# Tuning a minibinder against the protease Prp

The target was the ribosomal processing cysteine protease Prp from an Oscillospiraceae bacterium, and the starting design was an 82-residue minibinder.

Target sequence: MIRVYAWRQADRCRLFVLGHANSGAERDIVCAGVSALTGALVFQAVQSEYCRHTRYRMAPGEIFLSCRGLGDGFETVISGLTAIARQYPAHLQIENAS

Starting design: MSSSKKKQLFSKAFLKNMTKGIIIFLESTPIGSVAKEILKAFSLALKQIKKQYSMSDDNDDKELDALIKKAESLIKKHKKAQ

All structures and effects here came from a structure prediction model, and real binding may differ.

The binder laid two helices across a largely helical, hydrophobic face of Prp. From its first helix, Phe14, Leu15 and Met18 gathered around the target's Phe43, while Phe25 met the target's Ile29, Ile84 and Tyr88. From its second, Ile38, Ala41 and Phe42 covered a surface that included the target's Gly33, Leu37 and Ile84. The connecting loop passed the target's Gln87.

Each mutant was compared with the parent sequence, meaning the best design up to that point.

## F25G

The binder's Phe25, in the first helix, rested against the target's Ile29, Ile84 and Tyr88. Replacing it with glycine brought a large predicted loss, and the binder could no longer be placed with confidence. Removing the ring probably emptied a hydrophobic patch, and glycine may also have loosened the helix.

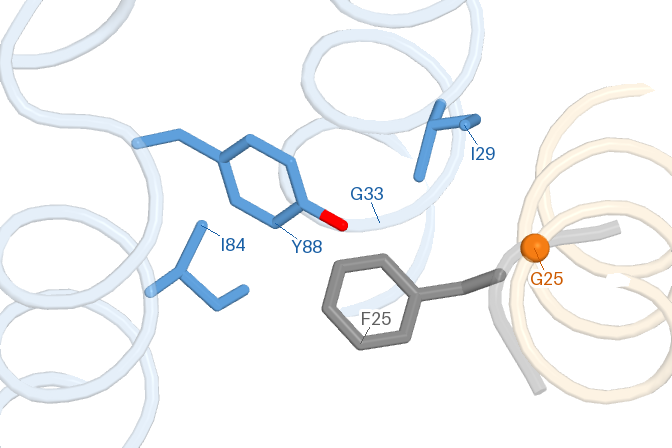
F25G overlaid on the parent's pose, with the old side chain in gray, the new residue in orange and target Ile29, Gly33, Ile84 and Tyr88 in blue. In every panel, a dashed line is a polar contact in that particular model; only those that persist from model to model count as bonds in the text.

## F42Q

In the second helix, Phe42 covered the target's Gly33 and Leu37. With glutamine there, the mutant ranked far lower and had no reliable pose. A target glycine leaves room for a broad ring to lie close, and a polar amide was probably a poor substitute.

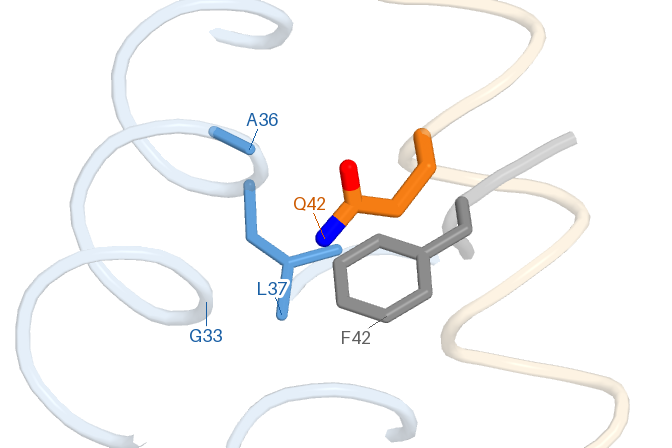
F42Q beside target Gly33, Ala36 and Leu37.

## T29V

Thr29, in the binder's connecting loop, only grazed the target's Tyr88. Predicted affinity was much lower with valine. The new side chain made the same faint contact, while the binder's distant Gln52 traded its hydrogen bond to target Gln47 for packing. Valine is shaped like threonine but lacks its hydroxyl, suggesting that polarity mattered here.

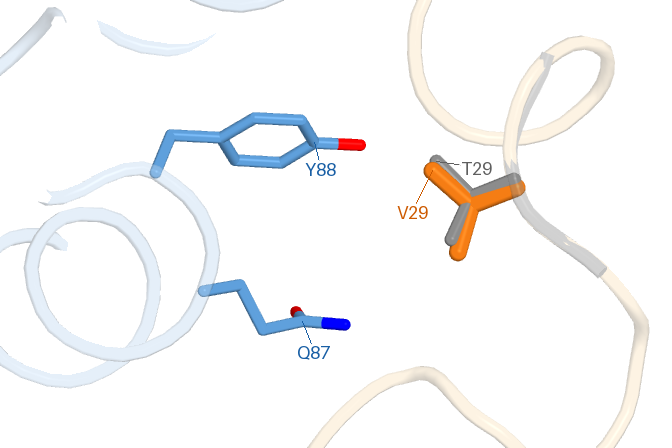
T29V near target Gln87 and Tyr88.

## A35I

Further along the loop, Ala35 sat at the fringe of the target's Ala83 and Gln87. The predicted effect of isoleucine was strongly negative. No dependable pose emerged to explain why, but a bulky, branched side chain may not have fitted where the loop led into the second helix.

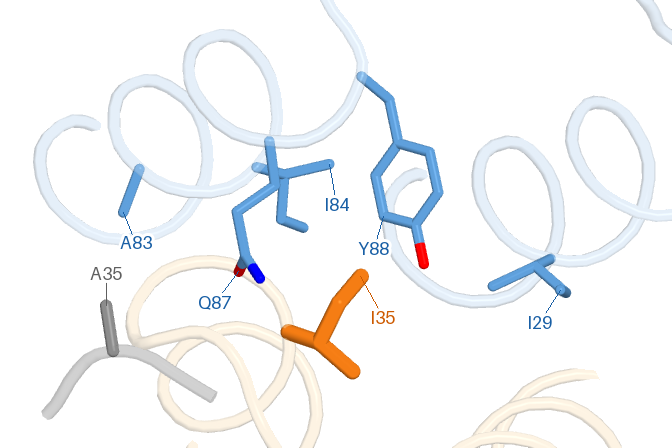
A35I overlaid on the parent's pose, with target Ala83, Ile84, Gln87 and Tyr88.

## M18F

Met18 stretched from the first helix across the target's Ala36, Gly39, Ala40 and Phe43. Changing it to phenylalanine caused a large predicted loss and left the binder's placement uncertain. A flexible chain could follow the surface of this target helix, whereas a rigid ring probably could not.

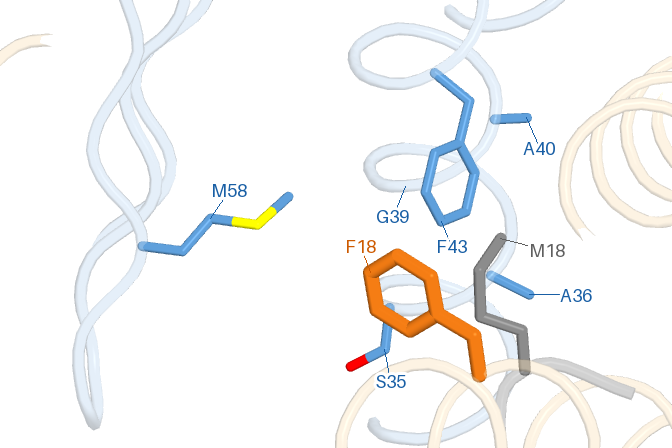
M18F against target Ala36, Gly39, Ala40 and Phe43.

## K6Y

Near the binder's N-terminus, Lys6 touched the target's Val46. Tyrosine left predicted affinity about where it was. It touched the same valine, so the ring apparently found nothing extra at this edge of the interface.

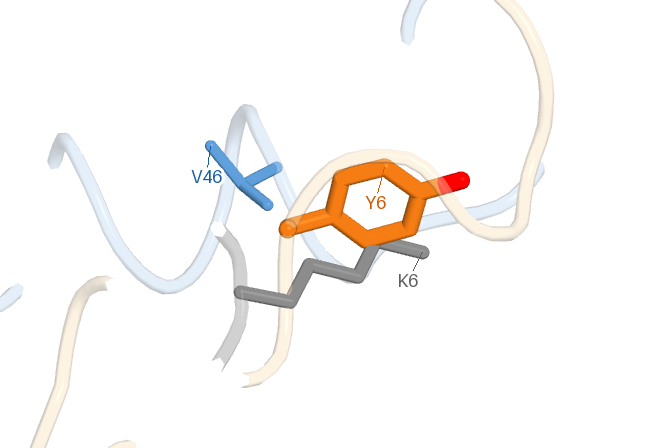
K6Y next to target Val46.

## T29N

Loop residue Thr29, with its glancing contact to the target's Tyr88, was next changed to asparagine. This mutant ranked higher and became the parent sequence. Asn29 formed hydrogen bonds to the target's Gln87 and Tyr88, although the binder's Leu9 lost touch with target Tyr56. The amide probably reached polar partners that threonine engaged poorly and valine's side chain could not bond with at all.

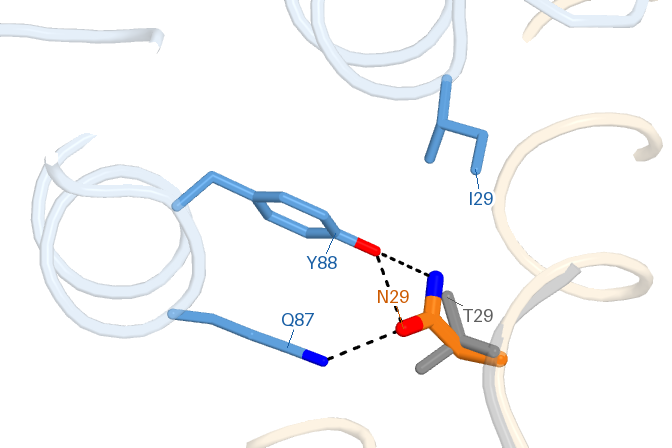
T29N with target Ile29, Gln87 and Tyr88.

## L9I

Leu9, ahead of the first helix, leaned on the target's Val46. Swapping it for isoleucine made no clear difference to the ranking, and the mutation was not kept. Ile9 reached both Val46 and Tyr56 on the target, but restoring that peripheral contact seemed to be worth little.

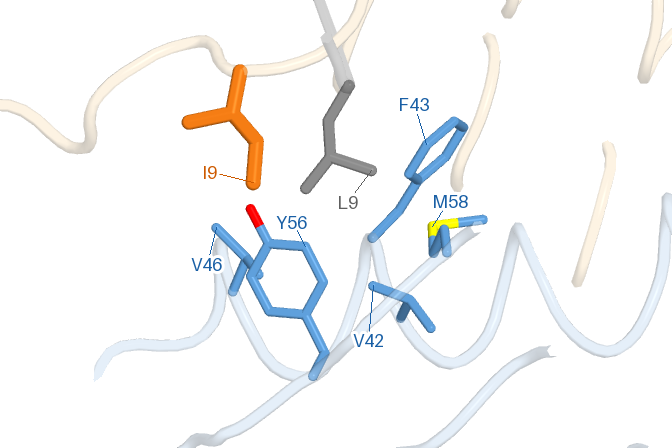
L9I near target Phe43, Val46 and Tyr56.

## I24W

The first helix's Ile24 contacted the target's Ala32. With tryptophan in its place, predicted affinity was lower. The larger ring spread over the target's Arg27, Asp28, Ile29 and Ala32, so wider contact did not mean a better fit. Covering charged residues with a mostly nonpolar group may have carried a cost.

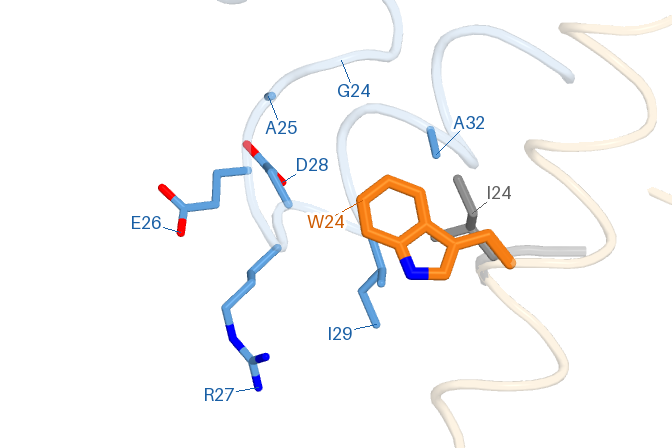
I24W alongside target Arg27, Asp28, Ile29 and Ala32.

## F14Q

Phe14, also in the first helix, lay against the target's Phe43 and Met58. The predicted effect of glutamine was neutral, and the parent sequence stayed as it was. Gln14 made no lasting contact with the target, which suggests that the original ring had contributed little despite its place in the interface.

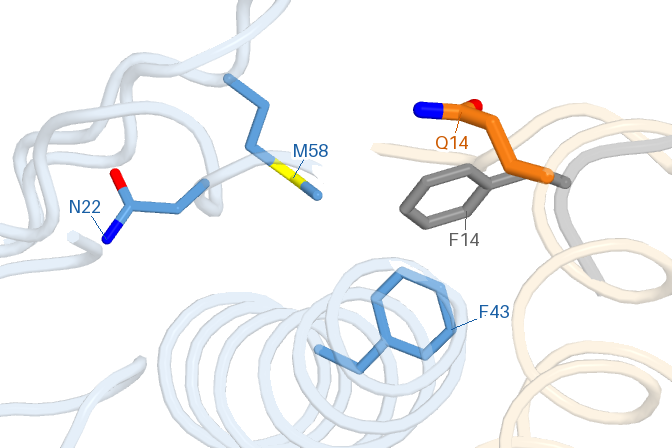
F14Q with target Asn22, Phe43 and Met58.

## I38T

Early in the second helix, Ile38 pressed against the target's Ala83 and Ile84. Threonine gave a predicted gain and joined T29N in the parent sequence. Thr38 still touched target Ile84 and formed a hydrogen bond to the backbone of target Gly80. Meanwhile, the binder's Phe25 reached target Gly33 and its Leu44 reached target Gly73. The smaller side chain may have let the helices settle closer, with or without help from the new bond.

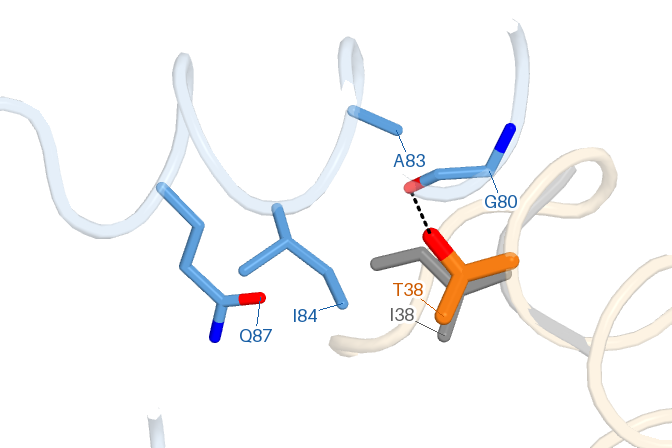
I38T facing target Gly80, Ala83 and Ile84.

## M18Q, A35S and L44F

Three mutations came together. Met18, spanning the target's Ala36 to Phe43, became glutamine; loop residue Ala35, just brushing target Ala83, became serine; and the second helix's Leu44, on target Gly73 and Thr76, became phenylalanine. Predicted affinity was higher, and all three entered the parent sequence.

Gln18 hydrogen-bonded to the side chain and backbone of the target's Ser35 while staying against its Phe43. The binder's own Ser35 remained marginal. Phe44 extended across the target's Ala40, Leu41, Gln44, Gly73 and Val77, and the binder's Gln48 picked up target Ala40. Either the polar bonds or the broader packing could have helped, and this mutant alone could not separate them.

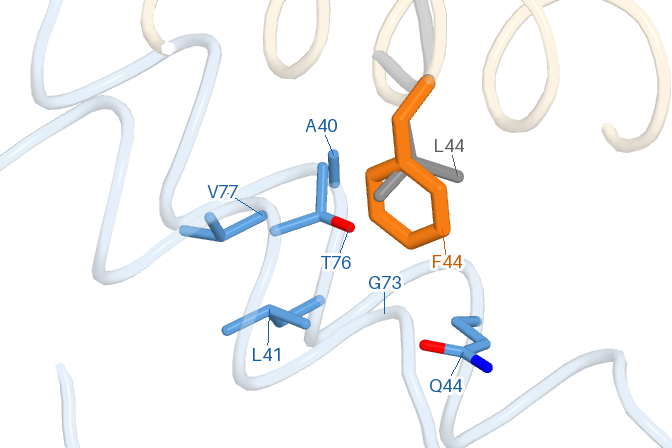
L44F among target Ala40, Leu41, Gln44, Gly73, Thr76 and Val77.

## A45E

Ala45, in the second helix, lay just within reach of the target's Ala36, Leu37 and Ala40. The glutamate mutant ranked far lower. Glu45 pushed up against target Ala36, Ala40 and Phe43, and the binder's N-terminal contacts shifted, with Gln8 losing its hydrogen bond to target Tyr56. Burying a charge among nonpolar residues was the likely problem.

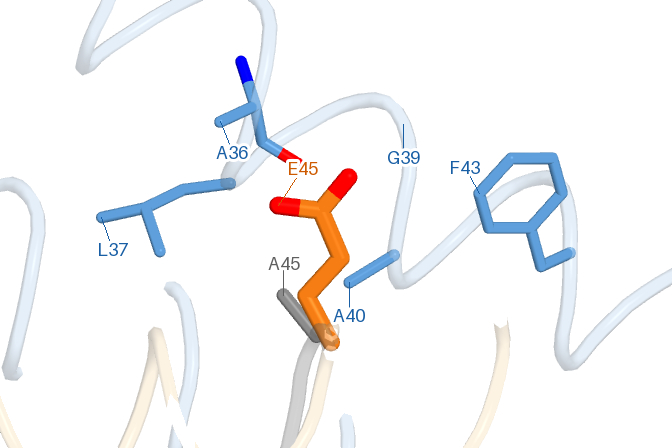
A45E opposite target Ala36, Leu37, Ala40 and Phe43.

## Q8P, Q18K and A41G

Proline replaced Gln8, which touched target Val46 and bonded to target Tyr56. Lysine replaced Gln18, the partner of target Ser35 and Phe43, and glycine replaced Ala41, which sat on target Leu37 and Thr76. Together they produced no clear predicted gain or loss and were not carried forward.

Pro8 lost steady contact and Gly41 only skimmed the surface. Lys18 still hydrogen-bonded to target Ser35, though not to its backbone, and still met target Phe43. Another long polar side chain therefore seemed acceptable there, although opposing effects could have cancelled.

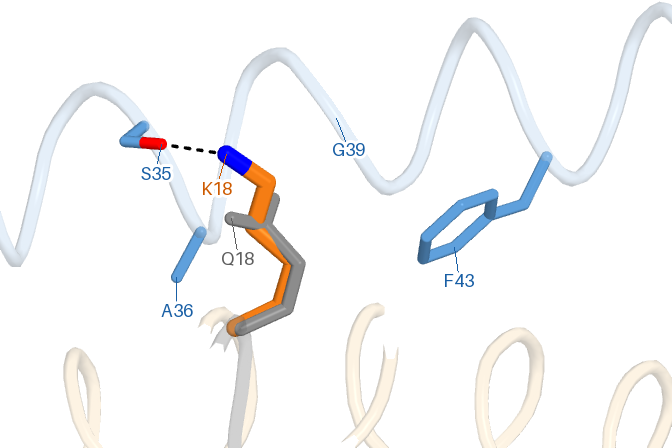
Q18K beside target Ser35, Ala36, Gly39 and Phe43.

## S2N, G21N and Q52V

Asparagine replaced both Ser2, which had no stable target contact, and the first helix's Gly21, which lightly touched target Ala32 and Gly33. Valine replaced the second helix's Gln52, which met target Phe43 and bonded to target Gln47. The mutant ranked about level with the parent sequence, which was retained.

Asn2 stayed unengaged, Asn21 contacted target Ala32 and hydrogen-bonded to target Ser35, and Val52 kept its neighbors without the bond. A polar contact gained in one place may have offset one lost in another.

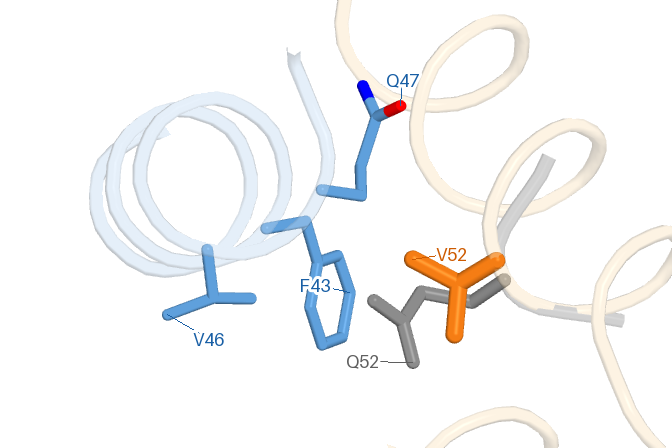
Q52V with target Phe43, Val46 and Gln47.

## F25D, A45V and Q48D

Phe25, now against the target's Ile29, Gly33, Ile84 and Tyr88, became aspartate. Ala45, close to target Ala36, Leu37 and Ala40, became valine. Gln48, which lay along target Ala40, Phe43 and Gln44 and bonded to target Gln47, also became aspartate. The predicted loss was large, with no trustworthy placement of the binder. A charge in Phe25's hydrophobic site was a plausible cause, but any of the three could have contributed.

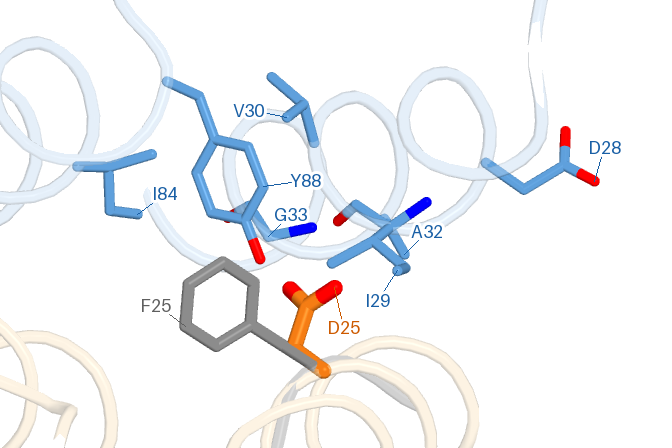
F25D overlaid on the parent's pose, with target Ile29, Gly33, Ile84 and Tyr88.

## T38V

The binder's Thr38 bonded to the backbone of target Gly80 and touched target Ile84. Predicted affinity was essentially unchanged with valine, so threonine stayed. Val38 nestled against target Gly80, Ala83 and Ile84, while the binder's Phe25 slipped off target Gly33. Since valine's side chain cannot make the hydrogen bond, threonine's advantage over isoleucine probably came mainly from size.

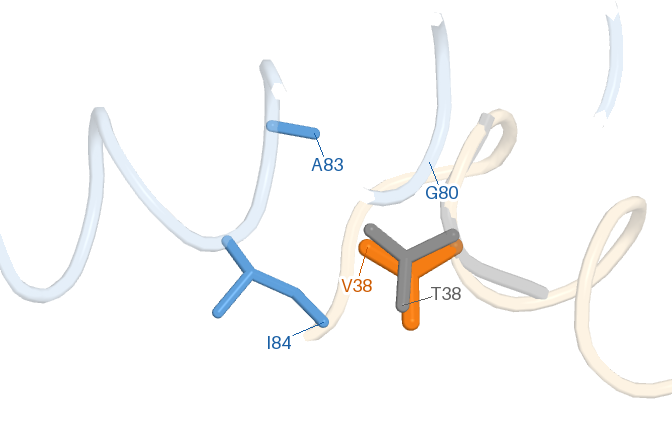
T38V facing target Gly80, Ala83 and Ile84.

## F44L

Phe44, spread over the target's Ala40, Leu41, Gln44, Gly73 and Val77, was returned to leucine. The predicted effect was negligible, and phenylalanine was kept. Leu44 drew back to target Gly73 and Thr76, and the binder's Gln8 lost its bond to target Tyr56. The ring's broad contact thus seemed dispensable, pointing to M18Q, A35S or both as the source of the earlier predicted gain.

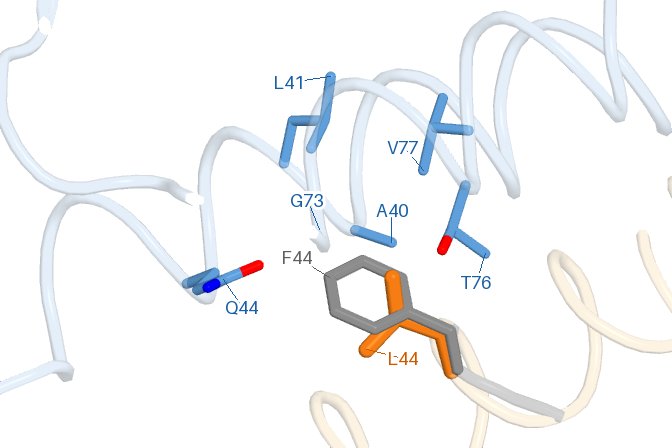
F44L among target Ala40, Leu41, Gln44, Gly73, Thr76 and Val77.

## F25I

Isoleucine replaced Phe25, whose ring bridged the target's Ile29, Gly33, Ile84 and Tyr88. This mutant ranked lower. Ile25 held on to target Ile29 and Gly33 but fell short of Ile84 and Tyr88, and the binder's Phe42 lost target Gly33. Hydrophobic character apparently preserved part of the interaction, while spanning the whole site took the longer aromatic side chain.

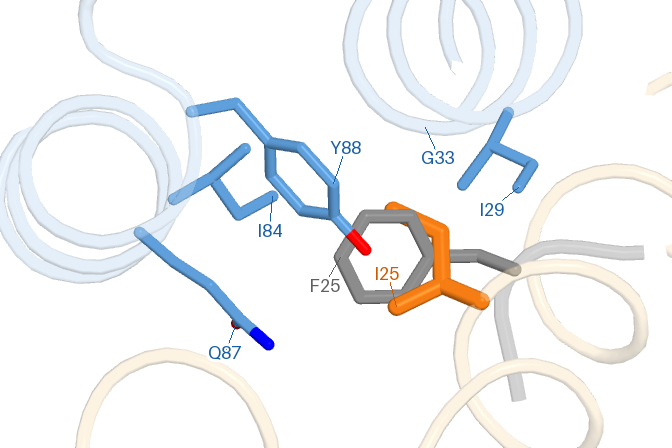
F25I with target Ile29, Gly33, Ile84 and Tyr88.

## The final design

The best design carried M18Q, T29N, A35S, I38T and L44F. It ranked far higher than the starting design, and its interface was predicted with confidence.

Final sequence: MSSSKKKQLFSKAFLKNQTKGIIIFLESNPIGSVSKETLKAFSFALKQIKKQYSMSDDNDDKELDALIKKAESLIKKHKKAQ

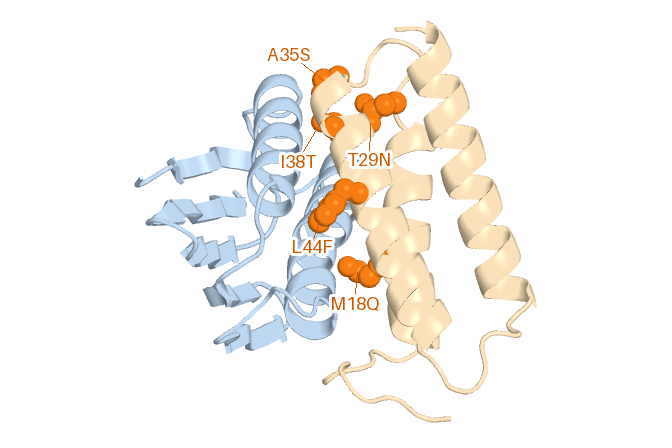
The final complex, with the target in pale blue, the binder in pale orange and the side chains that differ from the start as orange spheres.

## What Prp wants from a binder

The predictions favored aromatic anchors at binder positions 25 and 42, covering the hydrophobic surface around the target's Gly33. Phe25 outranked both glycine and isoleucine, and Phe42 far outranked glutamine, the only alternative tried. Nearby, position 38 did best with a compact side chain, threonine or valine, against the target's Gly80 and Ile84.

Around that core, the predictions favored polar residues able to reach a partner. Asparagine at binder position 29 engaged the target's Gln87 and Tyr88. At binder position 18, a flexible side chain such as glutamine could bond to the target's Ser35 while touching its Phe43, although that mutation was never tested alone. Binder positions 6, 9, 14 and 44 were indifferent to the single substitutions tried, even when contacts came or went.

The changes to avoid, by these predictions, were added bulk at binder positions 24 and 35, a rigid ring at 18, a nonpolar side chain at 29 and a negative charge at 45, where alanine suited the close, nonpolar face of the target helix.